# Editing an antibody against a GIY-YIG domain

The target is a GIY-YIG domain-containing protein from the Parcubacteria group, possibly just one domain of it. The site spans strands, a helix and loops, and is rich in lysine and arginine.

Target sequence: MIYYVYVLKSERDGKRYIGITKNVNVRLKDHNRGKVRSTYKRQPLKLLYQEEYATTGEAKNRERYLKSGAGREWLDRRSIK

Starting antibody Fv: VH: QVQLVQSGAEVKKPGSSVKVSCKASGGTFNYFYFSWVRQAPGQGLEWMGWIGPADGDTNYAQKFQGRVIITADESSNTAYMELNSLKSEDTAVYYCAKEDDGTIPDDPDDPGLAFDIWGQGTMVTVSS VL: DIVLTQTPLSLPVSLGDQASISCRSSQSLVDSDGKYGFHWYLQKPGQSPKLLIYKVSNRASGVPDRFSGSGSGTDFTLKISRVEAEDLGVYFCSQIGDGFTVTFGAGTKLELK

A model of the two together, with the target as the first chain:
Amino acid sequence: MIYYVYVLKSERDGKRYIGITKNVNVRLKDHNRGKVRSTYKRQPLKLLYQEEYATTGEAKNRERYLKSGAGREWLDRRSIK
Amino acid sequence: QVQLVQSGAEVKKPGSSVKVSCKASGGTFNYFYFSWVRQAPGQGLEWMGWIGPADGDTNYAQKFQGRVIITADESSNTAYMELNSLKSEDTAVYYCAKEDDGTIPDDPDDPGLAFDIWGQGTMVTVSS
Amino acid sequence: DIVLTQTPLSLPVSLGDQASISCRSSQSLVDSDGKYGFHWYLQKPGQSPKLLIYKVSNRASGVPDRFSGSGSGTDFTLKISRVEAEDLGVYFCSQIGDGFTVTFGAGTKLELK
């Protein structure tokens, strides 16, 4: 089973969103249809970046890192913004 | 293993206000949504509203719009519900409950928008 | 607003019986992939409610397989294949729809005859 950690950009507020899914294309459509509570006021959203992991544990660890201050800097240095 | 611990029982007079706290331990506070649900004696469950602590976004049931204020304090990992202009029909047990935003929507082990952890409840009695 | 109507409101049983609880929605809860949730909660006497079944048919952690949920559209059912004493209490259905608002059914009290 493959899990994706993905990074979106809100075109409304210019800020990132970080999440986990098994299907990035379907999940991006969910975001842009207002079906995701944390982003329904932030549409439209664009995909910036994704990584794949074999387990939910690995994906959750990476999501936590990317949501941290160090993770924000990591994304900024790589121009994922 | 997330736990929600609520403040103690309260006795209030009509026209006053009450503020109930819900302290979360375990997990990451800003990843949760918190709902408040009340239950009058011998009655069913009534949803009052939710808060997303990361951005402070709230949504209130229409019945409580204008009387309820739901807030959160990340520094103390605590959500609050304040109910104003109390009436005798506001006598109830008030629960906080947490839900995840369904971060892995295709995972059958992800409960989505369900209330998976509940506080112990806070009895609020409004009497004259 | 969506109204959830539970039947029966009281369900007297003997231990070992099958039990079936119905929840009917005033509007279709069509959900092609489970994005709008329909859930069941059990509130045992003197306790907080606990999640029992989420997304129509998925058992919450620690819930025995004698509990099953089913349904679609407007009609949803919770079944208990063999009632045990620990199953007694009040069962609530719930839904989360557009705007992320929540409603509950009135509850079904499962009690001994």
């Amino acid at each position: 089973m493959i899990y994706y950690v993905y990074v979106l950009k809100s075109e409304r507020d210019g800020k990132r969103y970080i999440g986990i899914t098994k299907n990035v294309n379907v999940r991006l459509k969910d975001h842009n249809r207002g079906k995701v509570r944390s982003t329904y006021k932030r549409q439209p959203l664009k995909l910036l970046y994704q990584e794949e992991y074999a387990t939910t544990g690995e994906a959750k660890n990476r999501e936590r890192y990317l949501k941290s201050g160090a993770g924000r800097e990591w994304l900024d240095r790589r121009s994922i913004k | 293993q997330v736990q929600l611990v609520q403040s103690g029982a309260e006795v209030k007079k009509p026209g006053s206000s009450v503020k109930v706290s819900c302290k979360a331990s375990g997990g990451t506070f800003n990843y949760f949504y918190f709902s408040w649900v009340r239950q009058a004696p011998g009655q069913g469950l009534e949803w009052m509203g939710w808060i997303g602590p990361a951005d402070g976004d709230t949504n209130y049931a229409q019945k409580f719009q204008g009387r309820v204020i739901i807030t959160a304090d990340e520094s103390s990992n605590t959500a609050y519900m304040e109910l104003n202009s109390l009436k005798s029909e506001d006598t109830a047990v008030y629960y906080c409950a947490k839900e995840d935003d369904g971060t892995i929507p295709d995972d059958p082990d992800d409960p989505g928008l369900a209330f998976d952890i509940w506080g112990q409840g806070t009895m609020v009695t409004v009497s004259s | 607003d969506i109204v959830l109507t539970q039947t029966p409101l009281s369900l007297p049983v003997s231990l070992g019986d099958q039990a079936s609880i119905s929840c009917r929605s005033s509007q279709s809860l069509v959900d092609s992939d489970g994005k709008y949730g329909f859930h069941w909660y059990l509130q045992k006497p003197g306790q907080s409610p606990k999640l029992l079944i989420y997304k129509v048919s998925n058992r919450a952690s620690g819930v025995p397989d004698r509990f099953s949920g089913s349904g679609s559209g407007t009609d949803f059912t919770l079944k208990i294949s063999r009632v045990e004493a620990e199953d007694l209490g009040v069962y609530f259905c719930s839904q989360i729809g557009d705007g992320f608002t929540v409603t509950f059914g009135a509850g079904t009290k499962l009690e001994l005859k």

Nothing here has been tested at the bench: structures and binding effects alike are computed. The prefixes H: and L: mark the antibody's heavy and light chains, each numbered sequentially; unprefixed residues belong to the target. Each variant is compared with the parent, the best design so far.

## 1. H:Tyr33 and H:Pro108

When H: tyrosine 33 to aspartate and H: proline 108 to alanine enter the parent, predicted binding weakens. The CDR-H1 tyrosine rests against Arg37, while the CDR-H3 proline grazes Lys22. The variant cannot be placed reliably, so its contacts offer no explanation.

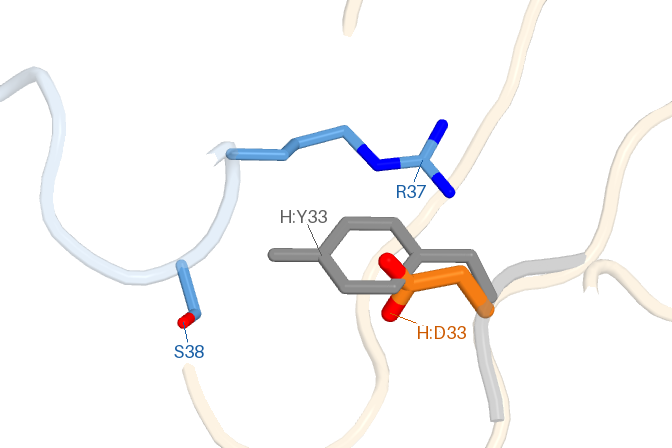
H: tyrosine 33 to aspartate, overlaid on the parent's pose near Arg37 and Ser38, with the old side chain gray, the new orange and the target blue. Each close-up shows one of several predicted models, with close polar atoms joined by dashes; the description keeps to bonds found in a majority of the models.

## 2. H:Glu99 and H:Ile104

Predicted affinity after H: glutamate 99 to lysine and H: isoleucine 104 to leucine: sharply reduced. In the parent's CDR-H3, the glutamate pairs with Arg37 and the isoleucine lies against Tyr3, Ile20 and Thr56. Lysine might repel Arg37, but the variant's pose is too uncertain to tell.

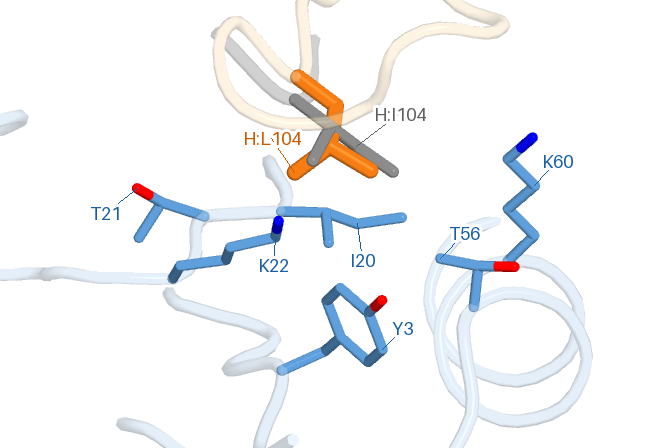
H: isoleucine 104 to leucine, near Tyr3, Ile20 and Thr56.

## 3. L:Asp33 and L:Gly37

Given L: aspartate 33 to phenylalanine and L: glycine 37 to glutamine, the variant is expected to surpass the parent. In CDR-L1, an acid uncomfortably near Asp30 becomes a ring against Val26, plausibly trading repulsion for hydrophobic contact. L:Ser32 gains a hydrogen bond to Asp30, while L:37 makes no lasting contact either way. Both edits carry forward.

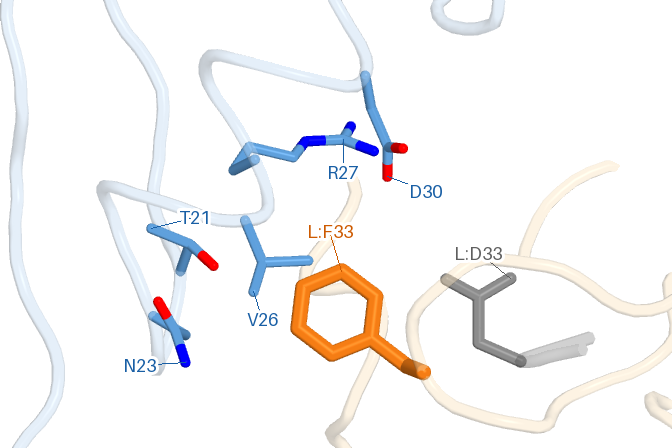
L: aspartate 33 to phenylalanine, near Val26 and Asp30.

## 4. H:Tyr33 and L:Phe33

Think of H: tyrosine 33 to isoleucine with L: phenylalanine 33 to alanine as a large predicted downgrade. Isoleucine still meets Arg37, but alanine no longer reaches Val26. Either lost ring could be responsible.

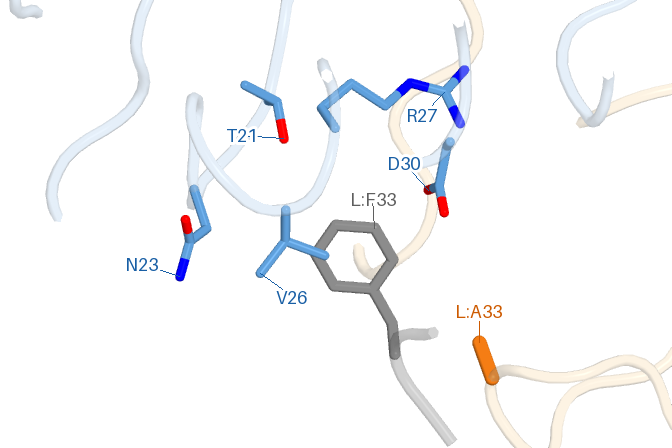
L: phenylalanine 33 to alanine, near Val26 and Arg27.

## 5. H:Glu99 and H:Asp101

With H: glutamate 99 to serine and H: aspartate 101 to glutamate introduced, modelled binding improves. Serine replaces the Arg37 salt bridge with a hydrogen bond, so that charge pair seems dispensable. Either acid at H:101 only brushes Ser38, and L:Phe33 gains contact with Arg27. This becomes the parent.

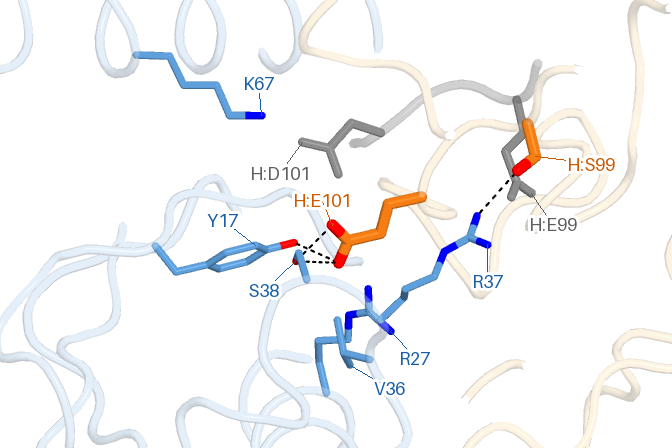
H: glutamate 99 to serine and H: aspartate 101 to glutamate, near Arg37 and Ser38.

## 6. H:Gly102 and H:Pro105

Computed affinity after H: glycine 102 to arginine and H: proline 105 to tyrosine: much lower. Where glycine made no lasting contact, arginine pairs with Glu63 but crowds the like charges of Lys60 and Arg64. Tyrosine largely gives up proline's contact with Arg27. Repulsion or altered CDR-H3 shape may outweigh the new salt bridge.

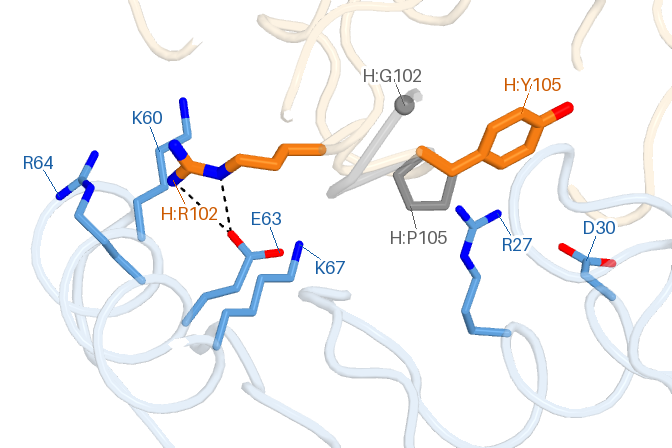
H: glycine 102 to arginine and H: proline 105 to tyrosine, near Arg27, Lys60, Glu63 and Arg64, with the parent overlaid on the new pose.

## 7. H:Ile104, H:Asp106 and L:Phe33

Given H: isoleucine 104 to valine, H: aspartate 106 to glutamate and L: phenylalanine 33 to aspartate, the variant is expected to fall short of the parent. Valine keeps the Ile20 contact, and glutamate stays against Lys22 while adding a hydrogen bond to Thr21. The likelier cost is at L:33, which abandons Asn23, Val26 and Arg27 and puts an acid near Asp30.

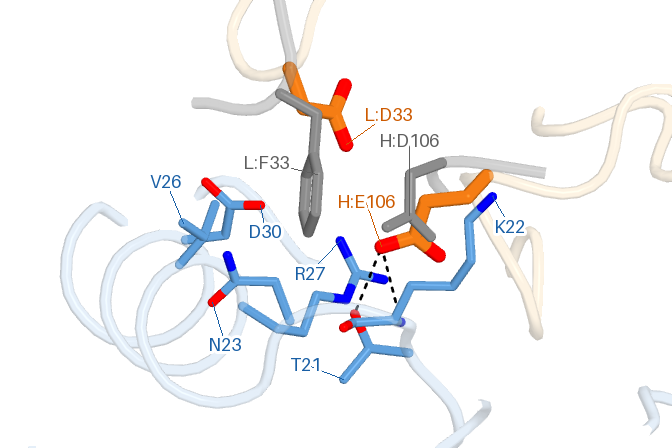
H: aspartate 106 to glutamate and L: phenylalanine 33 to aspartate, near Thr21, Lys22, Val26 and Asp30.

## 8. H:Trp50 and L:Ser32

H: tryptophan 50 to asparagine with L: serine 32 to valine amounts to a steep predicted downgrade. In CDR-H2, broad contact with Arg37 and Tyr40 shrinks to a hydrogen bond with Arg37. Valine touches Arg33 but lacks the hydroxyl for serine's bonds to Asp30 and Arg33. The pose also moves, blurring each edit's share.

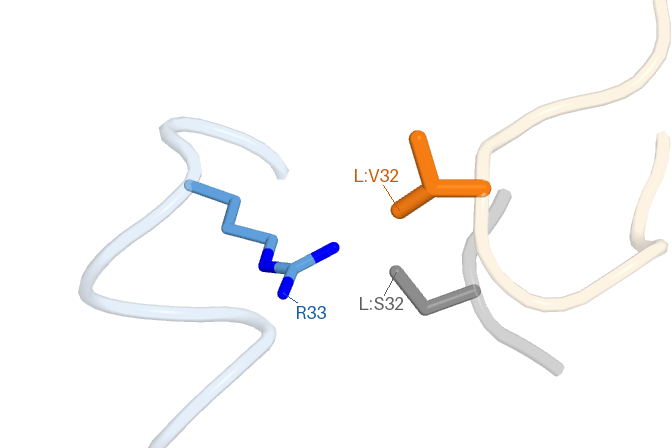
L: serine 32 to valine beside Arg33, with the parent overlaid on the new pose.

## 9. H:Asp55, H:Glu101 and H:Leu113

When H: aspartate 55 to lysine, H: glutamate 101 to glutamine and H: leucine 113 to asparagine go in, predicted binding strengthens. Lysine reaches the Ser38 backbone, which aspartate did not, despite nearby Arg42. H:101 and H:113 still only skim Ser38 and Arg37, respectively. Elsewhere, H:Asp106 gains hydrogen bonds along Thr21 to Asn23, perhaps offsetting H:Asp57's lost salt bridge with Lys41. All three edits are kept.

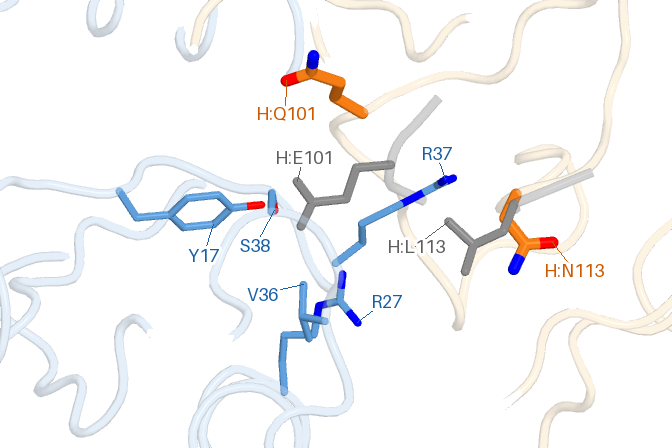
H: glutamate 101 to glutamine and H: leucine 113 to asparagine, near Arg37 and Ser38.

## 10. H:Tyr31, H:Gln101 and H:Ile104

Predicted affinity after H: tyrosine 31 to glutamine, H: glutamine 101 to glutamate and H: isoleucine 104 to leucine: improved. H:31 lets go of Lys67, but glutamate now hydrogen-bonds to Ser38, and leucine covers Thr21 as well as Ile20. The backbone of L:Val30 also bonds to Arg33. Credit cannot be divided, and the set carries forward.

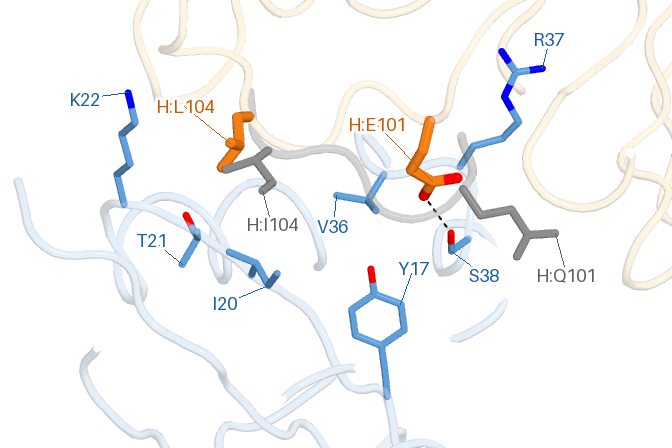
H: isoleucine 104 to leucine and H: glutamine 101 to glutamate, near Ile20, Thr21 and Ser38.

## 11. L:Leu29

Given L: leucine 29 to glutamine, the variant is expected to outdo the parent. Leucine hardly meets Lys35, whereas glutamine hydrogen-bonds to it. An amide oxygen is a natural partner for lysine's charged tip, which probably explains the gain. This is the new parent.

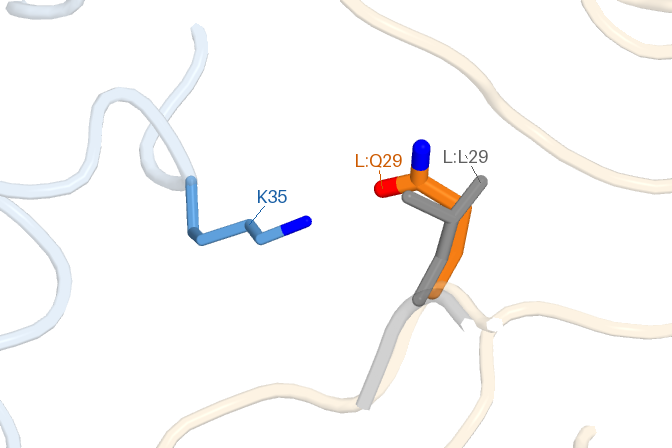
L: leucine 29 to glutamine, beside Lys35.

## 12. L:Phe33

Think of L: phenylalanine 33 to aspartate, on its own, as a major predicted downgrade. The ring lies across Val26 and Arg27; aspartate scarcely reaches Val26. L:Val30 and L:Ser32 also lose their bonds to Arg33, suggesting that the ring helps seat CDR-L1 on the helix.

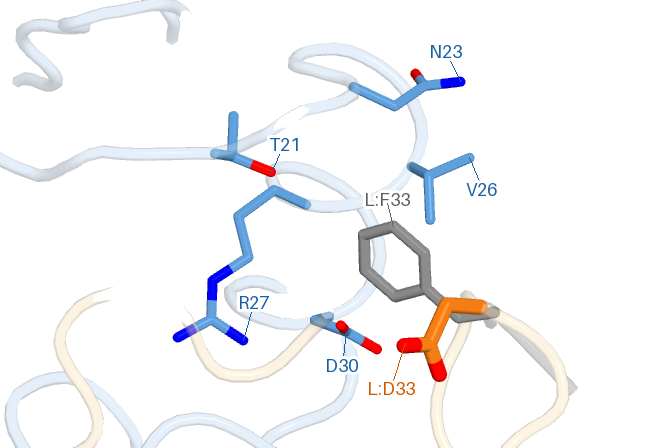
L: phenylalanine 33 to aspartate, near Val26, Arg27 and Asp30.

## 13. H:Glu101, H:Leu104 and H:Pro105

With H: glutamate 101 to aspartate, H: leucine 104 to isoleucine and H: proline 105 to aspartate added, modelled binding weakens greatly. H:101 trades its Ser38 bond for an Arg37 salt bridge, and H:104 swaps Thr21 for Tyr3 and Thr56. H:105, previously just grazing Arg27, now pairs with it and bonds to Thr21. H:Thr103 leaves Ile20, but the contacts alone do not explain so large a drop.

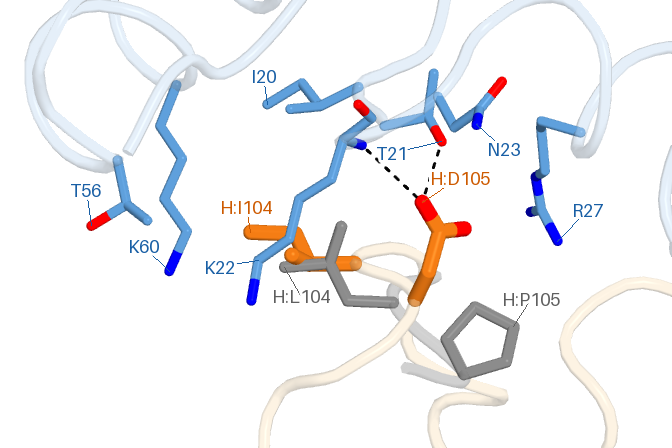
H: leucine 104 to isoleucine and H: proline 105 to aspartate, near Ile20, Thr21 and Arg27.

## 14. H:Glu101, L:Phe33 and L:Gly99

Computed affinity after H: glutamate 101 to arginine, L: phenylalanine 33 to aspartate and L: glycine 99 to proline: far lower. The binder repositions, and arginine leaves Ser38 for Tyr17 and the Ile18 backbone, near positively charged Lys67. Proline in CDR-L3 meets Tyr40 more fully than glycine does, but L:33 loses the helix. That edit is costly alone, so the others are hard to judge.

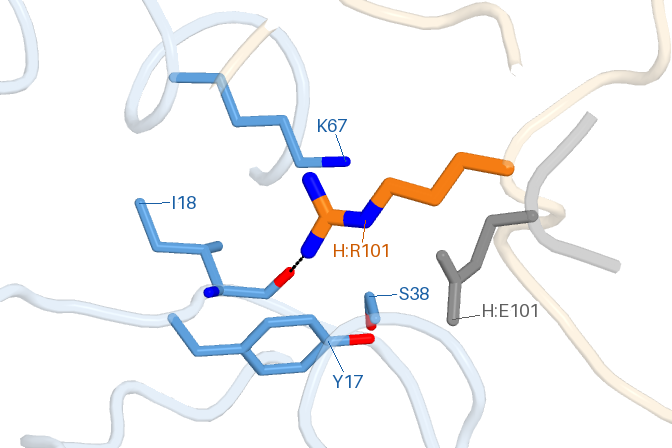
H: glutamate 101 to arginine near Tyr17, Ile18, Ser38 and Lys67, with the parent overlaid on the new pose.

## 15. H:Asp107 and H:Asn113

Given H: aspartate 107 to phenylalanine and H: asparagine 113 to aspartate, the variant is expected to fall well below the parent. Phenylalanine gives up the Lys22 salt bridge to nestle among Tyr3, Thr21, Lys22 and Thr56, while H:113 goes from skimming Arg37 to pairing with it. H:Thr103 loses Ile20 and H:Leu104 loses Thr21, so the ring may be displacing its neighbours.

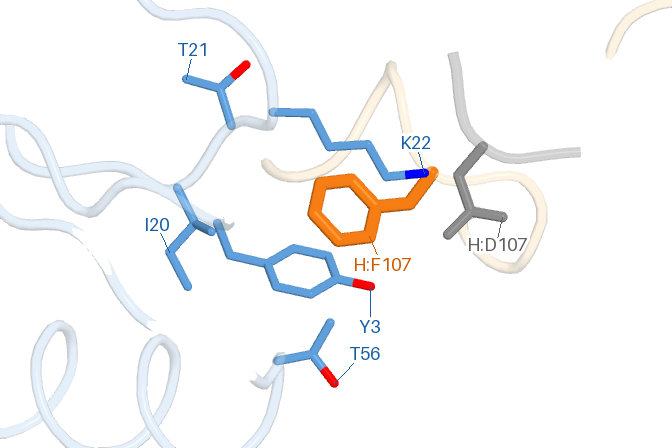
H: aspartate 107 to phenylalanine, near Tyr3, Thr21, Lys22 and Thr56.

## 16. L:Val30 and L:Phe100

L: valine 30 to tryptophan with L: phenylalanine 100 to tyrosine is a severe predicted downgrade. L:30 loses its backbone bond to Arg33. In CDR-L3, tyrosine keeps Val36, Arg37 and Tyr40 and bonds to the Gly34 and Val36 backbone, but loses Lys35. H:Trp50 also leaves Tyr40. Either larger side chain may disturb the fit.

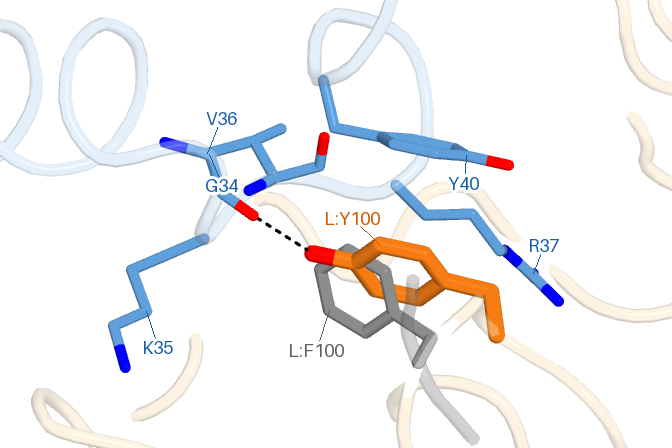
L: phenylalanine 100 to tyrosine, near Gly34, Lys35, Val36, Arg37 and Tyr40.

## The best design

Variant 11 is the best overall, with a confidently modelled interface and far stronger predicted binding than the start. It carries H:Gln31, H:Lys55, H:Ser99, H:Glu101, H:Leu104, H:Asn113, L:Gln29, L:Phe33 and L:Gln37.

Final sequence: VH: QVQLVQSGAEVKKPGSSVKVSCKASGGTFNQFYFSWVRQAPGQGLEWMGWIGPAKGDTNYAQKFQGRVIITADESSNTAYMELNSLKSEDTAVYYCAKSDEGTLPDDPDDPGNAFDIWGQGTMVTVSS VL: DIVLTQTPLSLPVSLGDQASISCRSSQSQVDSFGKYQFHWYLQKPGQSPKLLIYKVSNRASGVPDRFSGSGSGTDFTLKISRVEAEDLGVYFCSQIGDGFTVTFGAGTKLELK

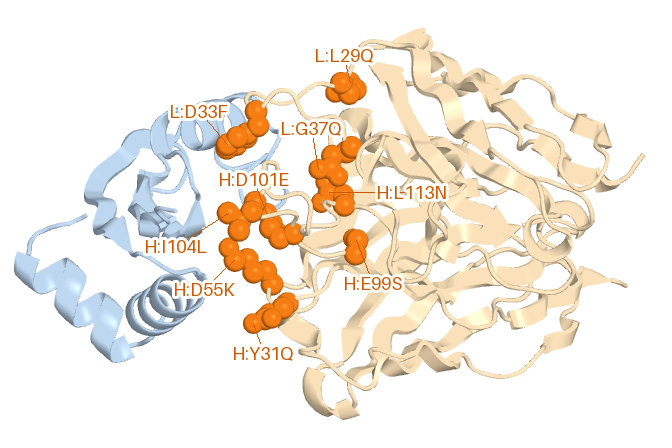
The final complex, target pale blue and binder pale orange, with side chains that differ from the start as orange spheres.

## What this target wants

The predictions most clearly favor phenylalanine at L:33, against Val26 and Arg27, and glutamine at L:29, bonding to Lys35. Both are supported by single edits.

The remaining evidence comes from combined edits. It favors aromatic rings at H:33, H:50 and L:100 around Arg37, with serine at H:99 bonding to that arginine and glutamate at H:101 bonding to Ser38. L:Ser32 supplies a small polar partner for Asp30 and Arg33. Along CDR-H3, H:Thr103 and an aliphatic H:104 cover Ile20, while aspartates at H:106 and H:107 meet Lys22.

The predictions discourage an acid at L:33 and, less certainly, positive charge at H:99, H:101 or H:102, losing H:Pro105, and extra bulk at H:107 or L:30. Although the site is basic, new salt bridges repeatedly appear in variants predicted to bind worse, so preserving the fit seems to matter more than adding charge pairs.